Mutating a minibinder against a bacterial four helix bundle protein

The target, a four helix bundle protein from bacteria: MLEVVEDRKALSFEDLEVWQKSFAASIVVHKQSLLFPKMEQYALADQIRRASKSICANIAEGFVKQRMSRAEFKRFLSMALGSANEMLVWLKYCLELKYIDDDLCQSLASEYSSICKMLNVLHTKA

The starting binder, a minibinder of 89 residues: GEEDEEEDDEVFAATFDFFMEIKQAYEEYKKSGGNEEELKEEVKEIFKDFLDFLDEKGVEDKEFLLNYLVAFLEVEGMDDVAELVKSLQ

In silico complex, binder last:
């Protein structure tokens, strides 16, 4: 028998592995992007910060909306998935322009590929 | 129709709530250094409550929601729990 307090704890998008993984990756991206050349701070660095954070925001909004509309939930998952795929593209540019090294690129690409798979499964099965 | 869509949304939302109950039980099991048999019994109870809820709502085709629940458990790293739930179907 669980304590009444534990049964009443509000659960949120922050408790989800898919959100936590996306958030952690976005922090790595943010910190790394600050090391890009000054001109990129208004270009590629800005782009990857926005895309990586959009994943987190769309997951959060989708899970808030799922209590009201399955269709809206799927729509926000689709937008989060789009941003996650976008990150895979931007990481290729970051590597080619030598703004990140091979190890970091592989690590982040693996994270965003995993996030894409997670979001795709949830979107498909919802 | 519109009535069907509202009930589908309600049942879908409740499926998420049952998933979160399972997730909470799993987190407590991990935190406590875990009695696996207690976890399994708690998951079985939550799953029974889920099936009873679906019956009360008159859901005839449960397969969709069961597949969604299992997929969500797998996405969230609870593969052993997902296997248990599959075995109860």

The binder's first and third helices meet a site with nonpolar target residues (Leu11, Leu16, Phe63, Phe73, Met118, Leu122) alongside acidic Asp15 and Glu17 and basic Arg67, Arg70 and Lys125. All structures and binding effects here come from computation, not measurement. Each step mutates the baseline, the best binder so far, and only improvements are carried forward.

Problem: Binder Ala13 rests on target Arg67 and binder Met20 on target Leu11, while binder Glu28 and Glu42 make no lasting contact. How would A13M+M20V+E28F+E42D change the interaction?

Solution: It is predicted to weaken it greatly. Binder Met13 adds target Met68, but binder Asp9 loses its hydrogen bond to the target's Arg70 backbone. Extra bulk at position 13 may disturb this end of the helix.

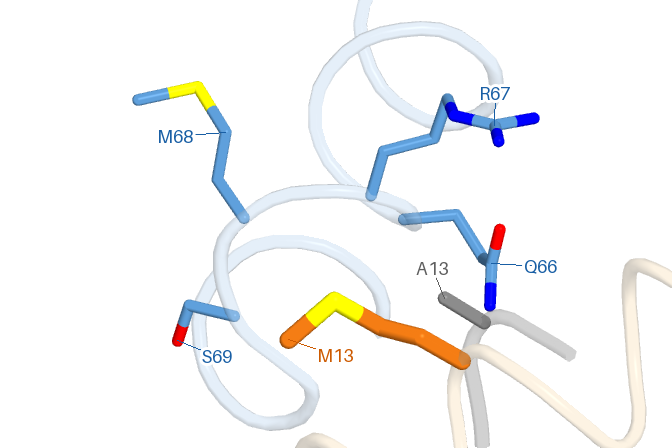
A13M near target Arg67 and Met68, with the old side chain gray, the new one orange and target residues blue. Dashes in these pictures mark polar contacts in a single prediction; the text goes by what most predictions agree on, which may be fewer bonds.

Problem: Binder Phe16 lies against target Phe63, Gln66 and Arg67, binder Phe19 grazes target Leu16, and binder Glu42 has no steady partner. Is binding weaker or stronger with F16V+F19Y+E42Y?

Solution: Much weaker, by prediction. The binder shifts, and none of the new residues holds a contact. Valine is probably too short to reach the surface that the ring at position 16 covers.

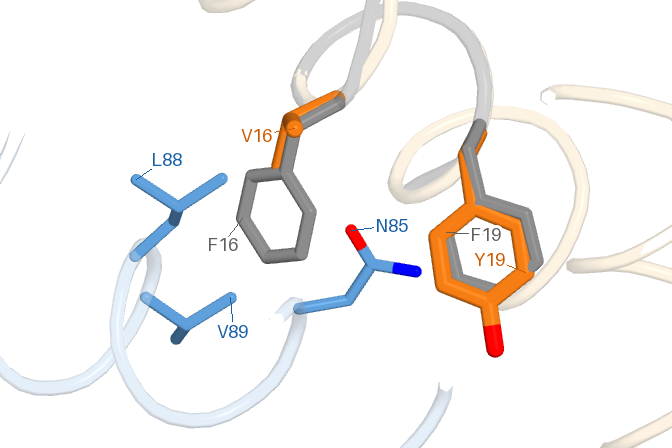
F16V+F19Y with target Asn85, Leu88 and Val89, the old binder laid onto the new pose.

Problem: Binder Phe64 touches target Arg70 and Ala126. Binder Glu76 meets target Leu16 and hydrogen bonds to the backbone of target Glu17 and Val18. Is F64K+E76Y better, worse or a tie?

Solution: Far worse in the model, which cannot place the binder reliably. A tyrosine at 76 may be too large to keep those backbone bonds.

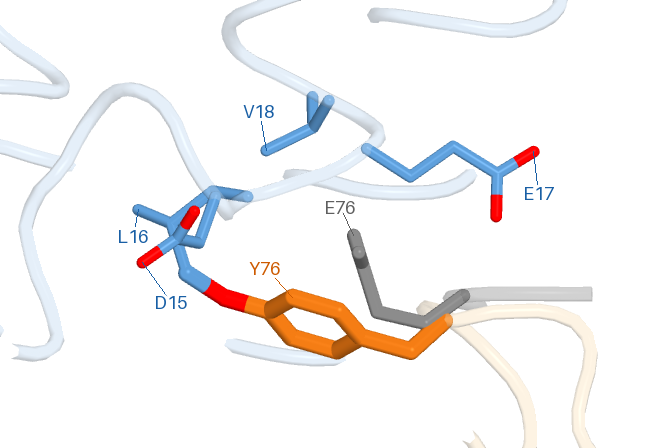
E76Y beside target Asp15, Leu16, Glu17 and Val18.

Problem: Binder Phe12 sits among target Arg70, Phe73 and Ala126, and binder Glu42 is outside the interface. Is F12M+E42R a poorer binder than the baseline?

Solution: Yes, it is predicted to be far poorer. Binder Met12 keeps only target Arg70, suggesting that a broad ring is needed to span this patch.

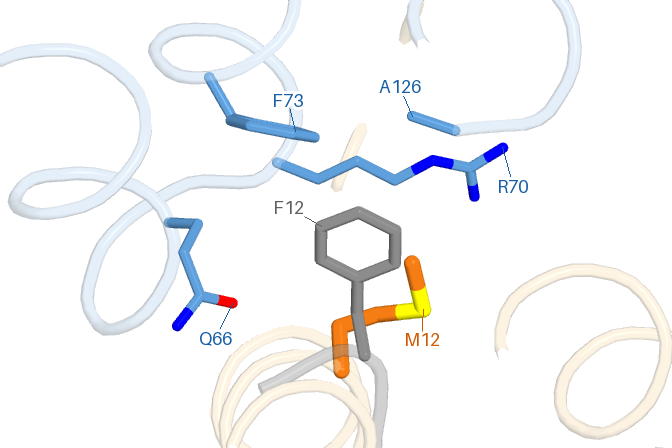
F12M among target Gln66, Arg70, Phe73 and Ala126.

Problem: Binder Ala13 and Met20 touch target Arg67 and Leu11, respectively. What does A13N+M20L do to recognition of the target?

Solution: Predicted recognition suffers badly. Binder Asn13 bonds to the target's Arg67 backbone and binder Leu20 keeps target Leu11, but contacts with target Ser69 and Ala126 are lost elsewhere. The first step shares those losses, so position 13 may need to stay small.

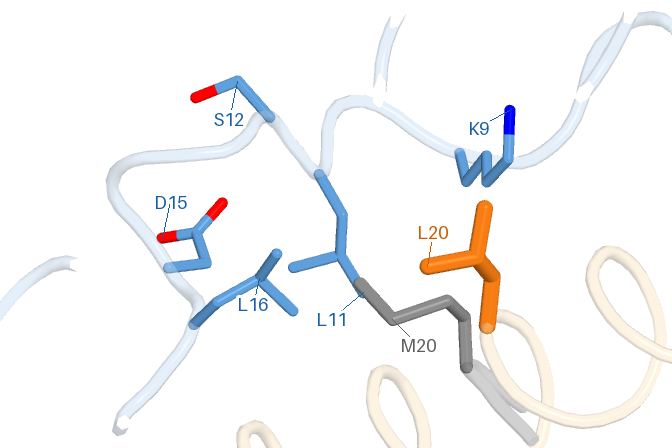
M20L near target Leu11, Ser12, Asp15 and Leu16.

Problem: Binder Phe19 brushes target Leu16, binder Phe64 meets target Arg70 and Ala126, and binder Phe72 nestles against target Leu16, Phe63 and Leu122. How would F19R+F64Y+F72Y change the interaction?

Solution: It is expected to weaken it sharply, and no dependable complex emerges. One possible cost is burying a hydroxyl at position 72 among nonpolar side chains.

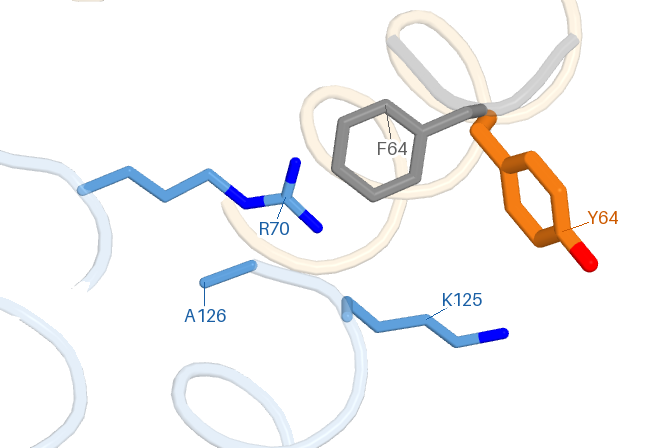
F64Y with target Arg70, Lys125 and Ala126, the variant laid onto the earlier pose.

Problem: Binder Asp9 bonds to the target's Arg70 backbone, while binder Phe12, Ala13 and Met20 have partners including target Phe73, Arg67 and Leu11, respectively. Weaker or stronger with D9Q+F12D+A13N+M20W?

Solution: Far weaker, as computed, with the binder's position left uncertain. Replacing the ring at 12 with a small charged group plausibly hurts, though any of these mutations could contribute.

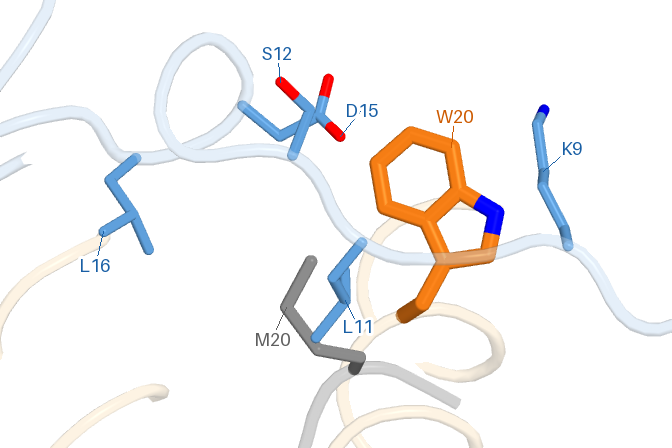
M20W beside target Lys9, Leu11, Asp15 and Leu16.

Problem: Binder Glu27 lies near target Glu17, also negative, and binder Phe72 touches target Leu16, Phe63 and Leu122. Which describes E27M+F72L: better, worse or tie?

Solution: Better, by prediction, and it becomes the baseline. Binder Met27 reaches target Leu11, while binder Leu72 keeps only target Leu122. Trading charge repulsion for nonpolar contact may explain the gain, though neither mutation is tested alone.

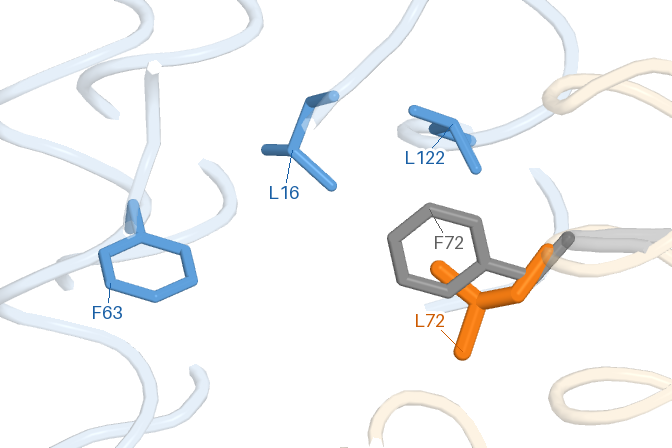
F72L with target Leu16, Phe63 and Leu122.

Problem: Binder Phe64 rests on target Arg70 and Ala126, binder Leu65 has no steady partner, and binder Glu76 bonds to the backbone of target Glu17 and Val18. Is F64K+L65E+E76Q a poorer binder than the baseline?

Solution: No, it is a better binder in the model, and all three mutations stay. Binder Glu65 and Asp8 form salt bridges with target Arg70, perhaps offsetting the nearby positive charge of binder Lys64. Binder Gln76 bonds to the backbone of target Asp15 and Glu17, where a neutral amide likely suits the acidic surroundings. Since F64K is tolerated here, E76Y looks the likelier cause of the third step's loss.

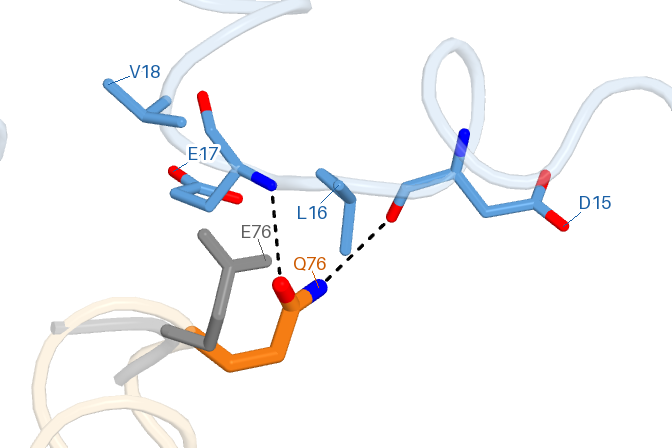
E76Q next to target Asp15, Leu16, Glu17 and Val18.

Problem: Binder Phe12 contacts target Gln66, Arg70, Phe73 and Ala126, binder Asp17 pairs with target Arg67, and binder Leu72 touches target Leu122. How does F12L+D17V+L72F affect recognition?

Solution: Modelled recognition suffers greatly, with no trustworthy placement. Earlier baselines accommodate phenylalanine at 72, so suspicion falls on losing the ring at 12 or the salt bridge at 17.

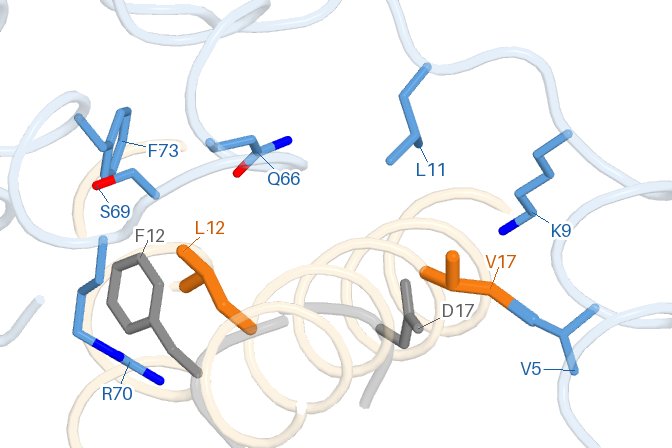
F12L+D17V with target Val5, Lys9, Gln66, Arg70 and Phe73.

Problem: Binder Phe12 and Phe16 cover the region of target Phe73 and Phe63, binder Ala71 meets target Lys125, and binder Val75 meets target Met118 and Leu122. How would F12Y+F16N+A71L+V75A change the interaction?

Solution: It is predicted to weaken it severely. No reliable structure shows why, but a polar residue at 16 and a smaller one at 75 would probably remove nonpolar packing from both helices.

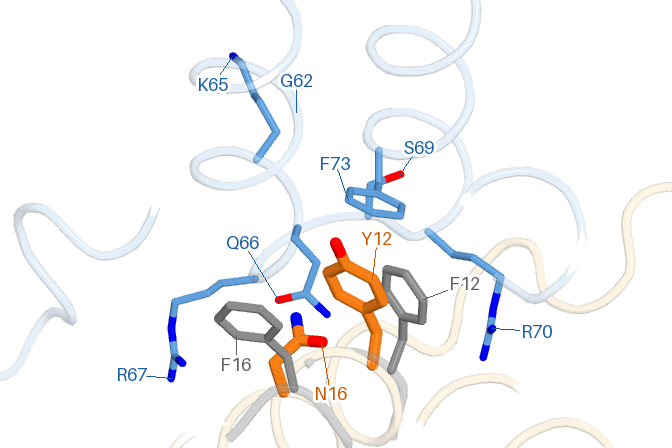
F12Y+F16N near target Gln66, Arg67, Arg70 and Phe73, the variant laid onto the earlier pose.

Problem: Binder Met20 now only skims target Ser12. Binder Tyr68 touches target Phe73, Lys125 and Ala126, and binder Val75 touches target Met118 and Leu122. Weaker or stronger with M20W+Y68D+V75F?

Solution: Much weaker, the model says. The binder moves, both new rings find nonpolar partners including target Leu16, and binder Asp68 forms salt bridges with target Arg70 and Lys74. These favorable-looking contacts do not explain the loss.

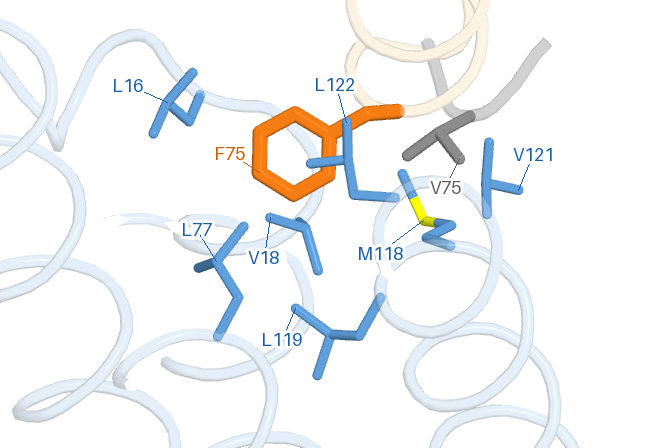
V75F among target Leu16, Val18, Leu77, Met118 and Leu122.

Problem: Binder Phe16 meets target Phe63 and Gln66, binder Met20 grazes target Ser12, binder Lys23 touches target Asp15, and binder Tyr68 lies on target Phe73, Lys125 and Ala126. Is F16M+M20F+K23L+Y68L better, worse or a tie?

Solution: Better, as computed, and this is the new baseline. In a shifted pose, binder Met16 spans target Phe63 and Phe73, and binder Phe20 covers target Leu11, Leu16 and Phe63. Binder Leu23 joins at target Leu11, and binder Leu68 keeps target Lys125 and Ala126. A more continuous nonpolar face is the likely benefit of the set.

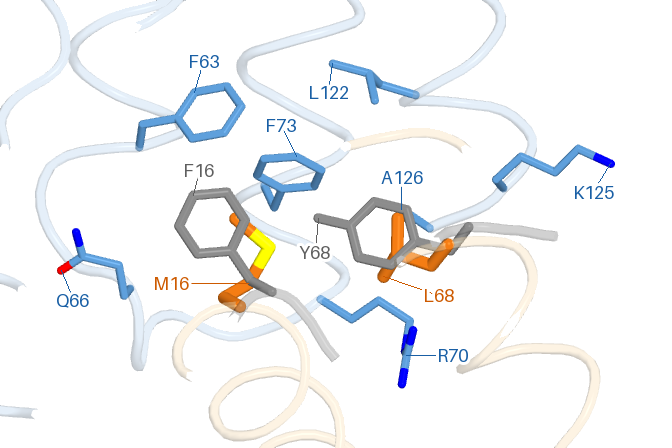
F16M+Y68L with target Phe63, Phe73, Lys125 and Ala126.

Problem: Binder Phe20 covers target Leu11, Leu16 and Phe63, binder Val75 meets target Met118 and Leu122, and binder Gln76 bonds to the backbone of target Asp15 and Glu17. Is F20H+V75D+Q76N a poorer binder than the baseline?

Solution: Yes, poorer by prediction. Binder His20 keeps only target Leu11, and the shorter binder Asn76 loses the bond to target Asp15. Binder Asp75 puts a charge against the valine's nonpolar partners, which is probably costly.

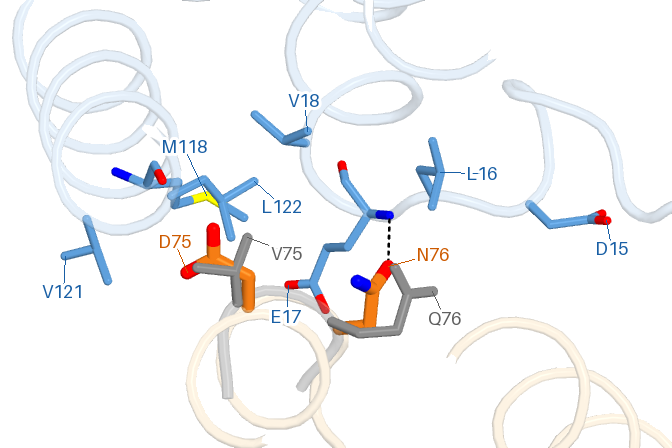
V75D+Q76N near target Asp15, Glu17, Met118 and Leu122.

Problem: Binder Lys64 lies against the likewise positive target Arg70, and binder Leu68 against target Lys125 and Ala126. What effect does K64H+L68F have on recognition?

Solution: Predicted recognition is essentially the same, so the baseline stays. Binder His64 bonds to the backbone of target Lys125 and Ala126, and binder Phe68 adds target Phe73. This region seems to accept several arrangements.

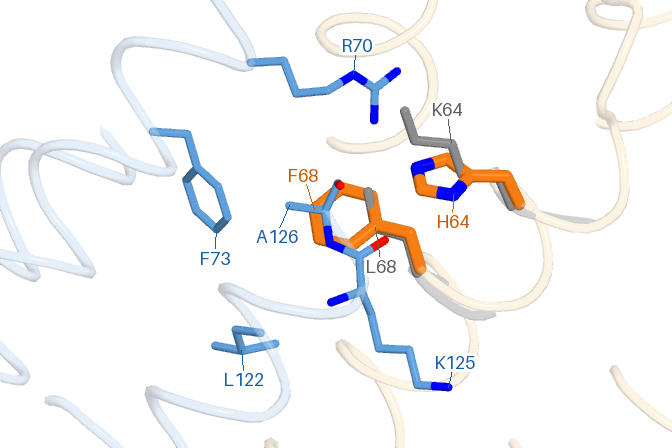
K64H+L68F beside target Arg70, Phe73, Lys125 and Ala126.

Problem: Binder Met16 touches target Phe63 and Phe73, binder Gln24 meets target Leu11, binder Asn67 brushes target Lys125, and binder Gln76 holds the target backbone. How would M16F+Q24M+N67Q+Q76V change the interaction?

Solution: It is expected to weaken it greatly. Binder Gln67 bonds to target Lys125, but binder Met24 has no steady contact and binder Phe20 leaves target Leu16 and Phe63. The valine side chain at 76 cannot hydrogen bond, which likely adds to the damage.

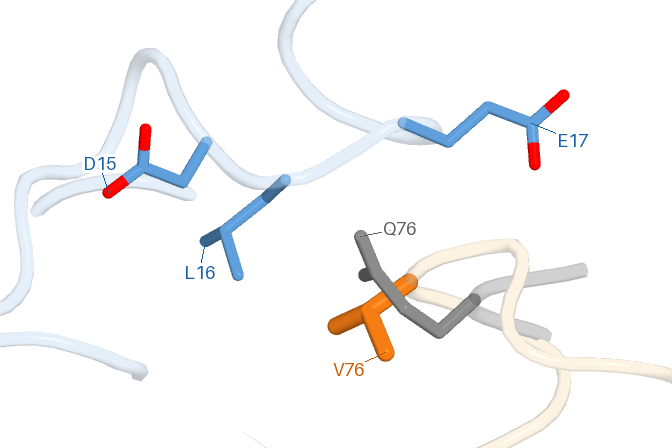
Q76V with target Asp15, Leu16 and Glu17.

Problem: Binder Phe20 contacts target Leu11, Leu16 and Phe63. On the binder's second helix, Asp49 and Leu51 lack steady partners and Phe53 touches target Met1. Weaker or stronger with F20M+D49S+L51V+F53Y?

Solution: Neither, by prediction, and the baseline is kept. Binder Met20 retains only target Leu11, while binder Asp17 gains a salt bridge with target Lys65. The ring at 20 appears dispensable in this combination.

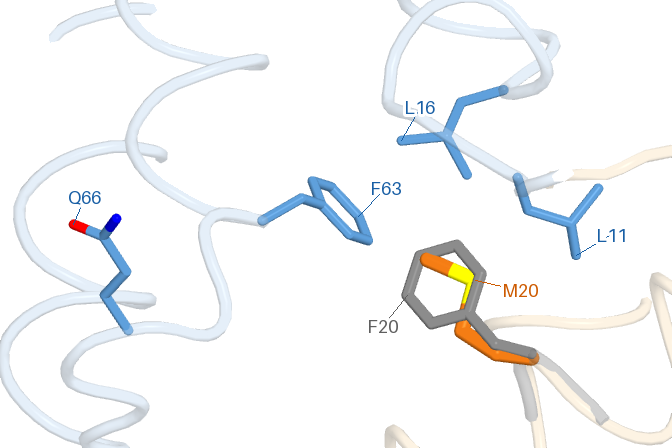
F20M near target Leu11, Leu16, Phe63 and Gln66.

Problem: Binder Phe20 rests on target Leu11, Leu16 and Phe63, and binder Glu21 just reaches target Val4. Does F20Y+E21L rate as better, worse or a tie?

Solution: A computed tie, leaving the baseline unchanged. Binder Tyr20 touches target Arg8 and Leu11 and bonds to the target's Phe63 backbone, while binder Leu21 meets target Val4 and Arg8. These gains may simply balance the packing given up.

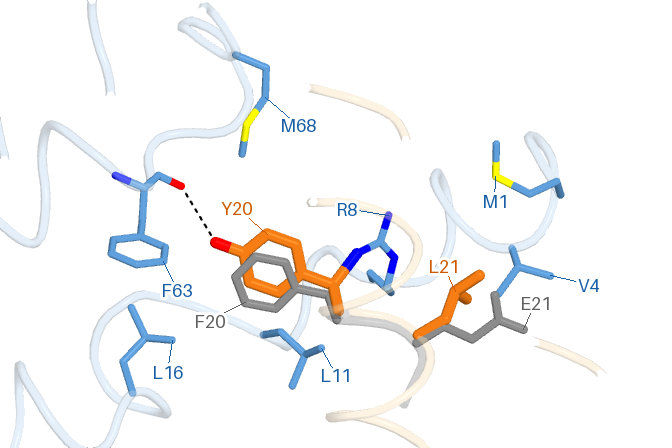
F20Y+E21L among target Val4, Arg8, Leu11 and Phe63.

Problem: Binder Gln24 touches target Leu11, binder Asp49 makes no lasting contact, and binder Gln76 bonds to the backbone of target Asp15 and Glu17. Is Q24V+D49F+Q76K a poorer binder than the baseline?

Solution: Yes, far poorer in the model. Binder Val24 keeps target Leu11, but binder Lys76 loses the backbone bonds and only skims the acidic stretch. An opposite charge apparently cannot replace well-placed hydrogen bonds.

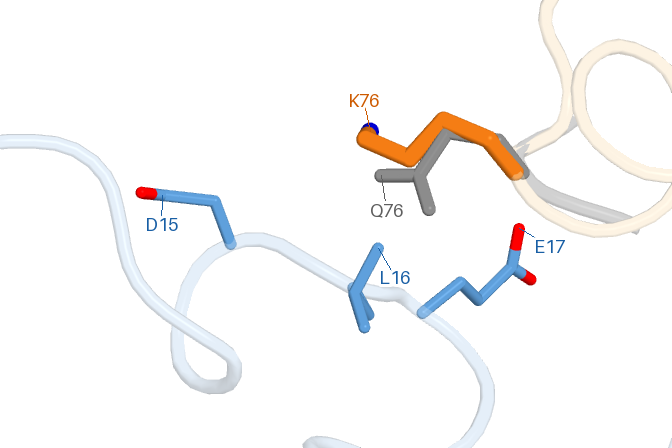
Q76K beside target Asp15, Leu16 and Glu17.

The best design overall comes from the thirteenth step and carries F16M+M20F+K23L+E27M+F64K+L65E+Y68L+F72L+E76Q. It is predicted to bind far better than the start, with a confidently modelled interface.

Its sequence: GEEDEEEDDEVFAATMDFFFEILQAYMEYKKSGGNEEELKEEVKEIFKDFLDFLDEKGVEDKEKELNLLVALLEVQGMDDVAELVKSLQ

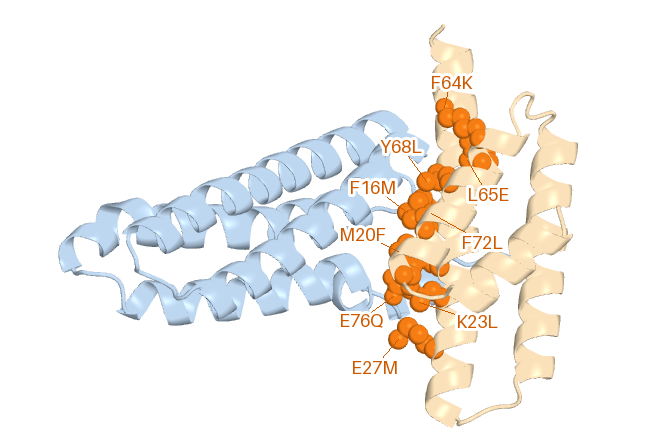
The whole final complex, target pale blue and binder pale orange, with side chains that differ from the start as orange spheres.

On the binder's first helix, the predictions favor phenylalanine at 12 against target Arg70 and Phe73, a small residue at 13, and sizeable nonpolar side chains at 16, 20, 23 and 27 over the surface around target Phe63 and Leu11. Position 20 also accepts methionine or tyrosine in the combinations tried.

On the third helix, they favor nonpolar residues at 68, 72 and 75 facing target Ala126, Leu122 and Met118, and glutamine at 76 to bond with the backbone of target Asp15 and Glu17. Acids at binder positions 8 and 65 complement target Arg70.

Because the mutations come in groups, these preferences are inferences. The predictions argue against removing the ring at 12, putting a short side chain at 16, placing an acid at 27 or 75, or giving up the backbone hydrogen bonds at 76.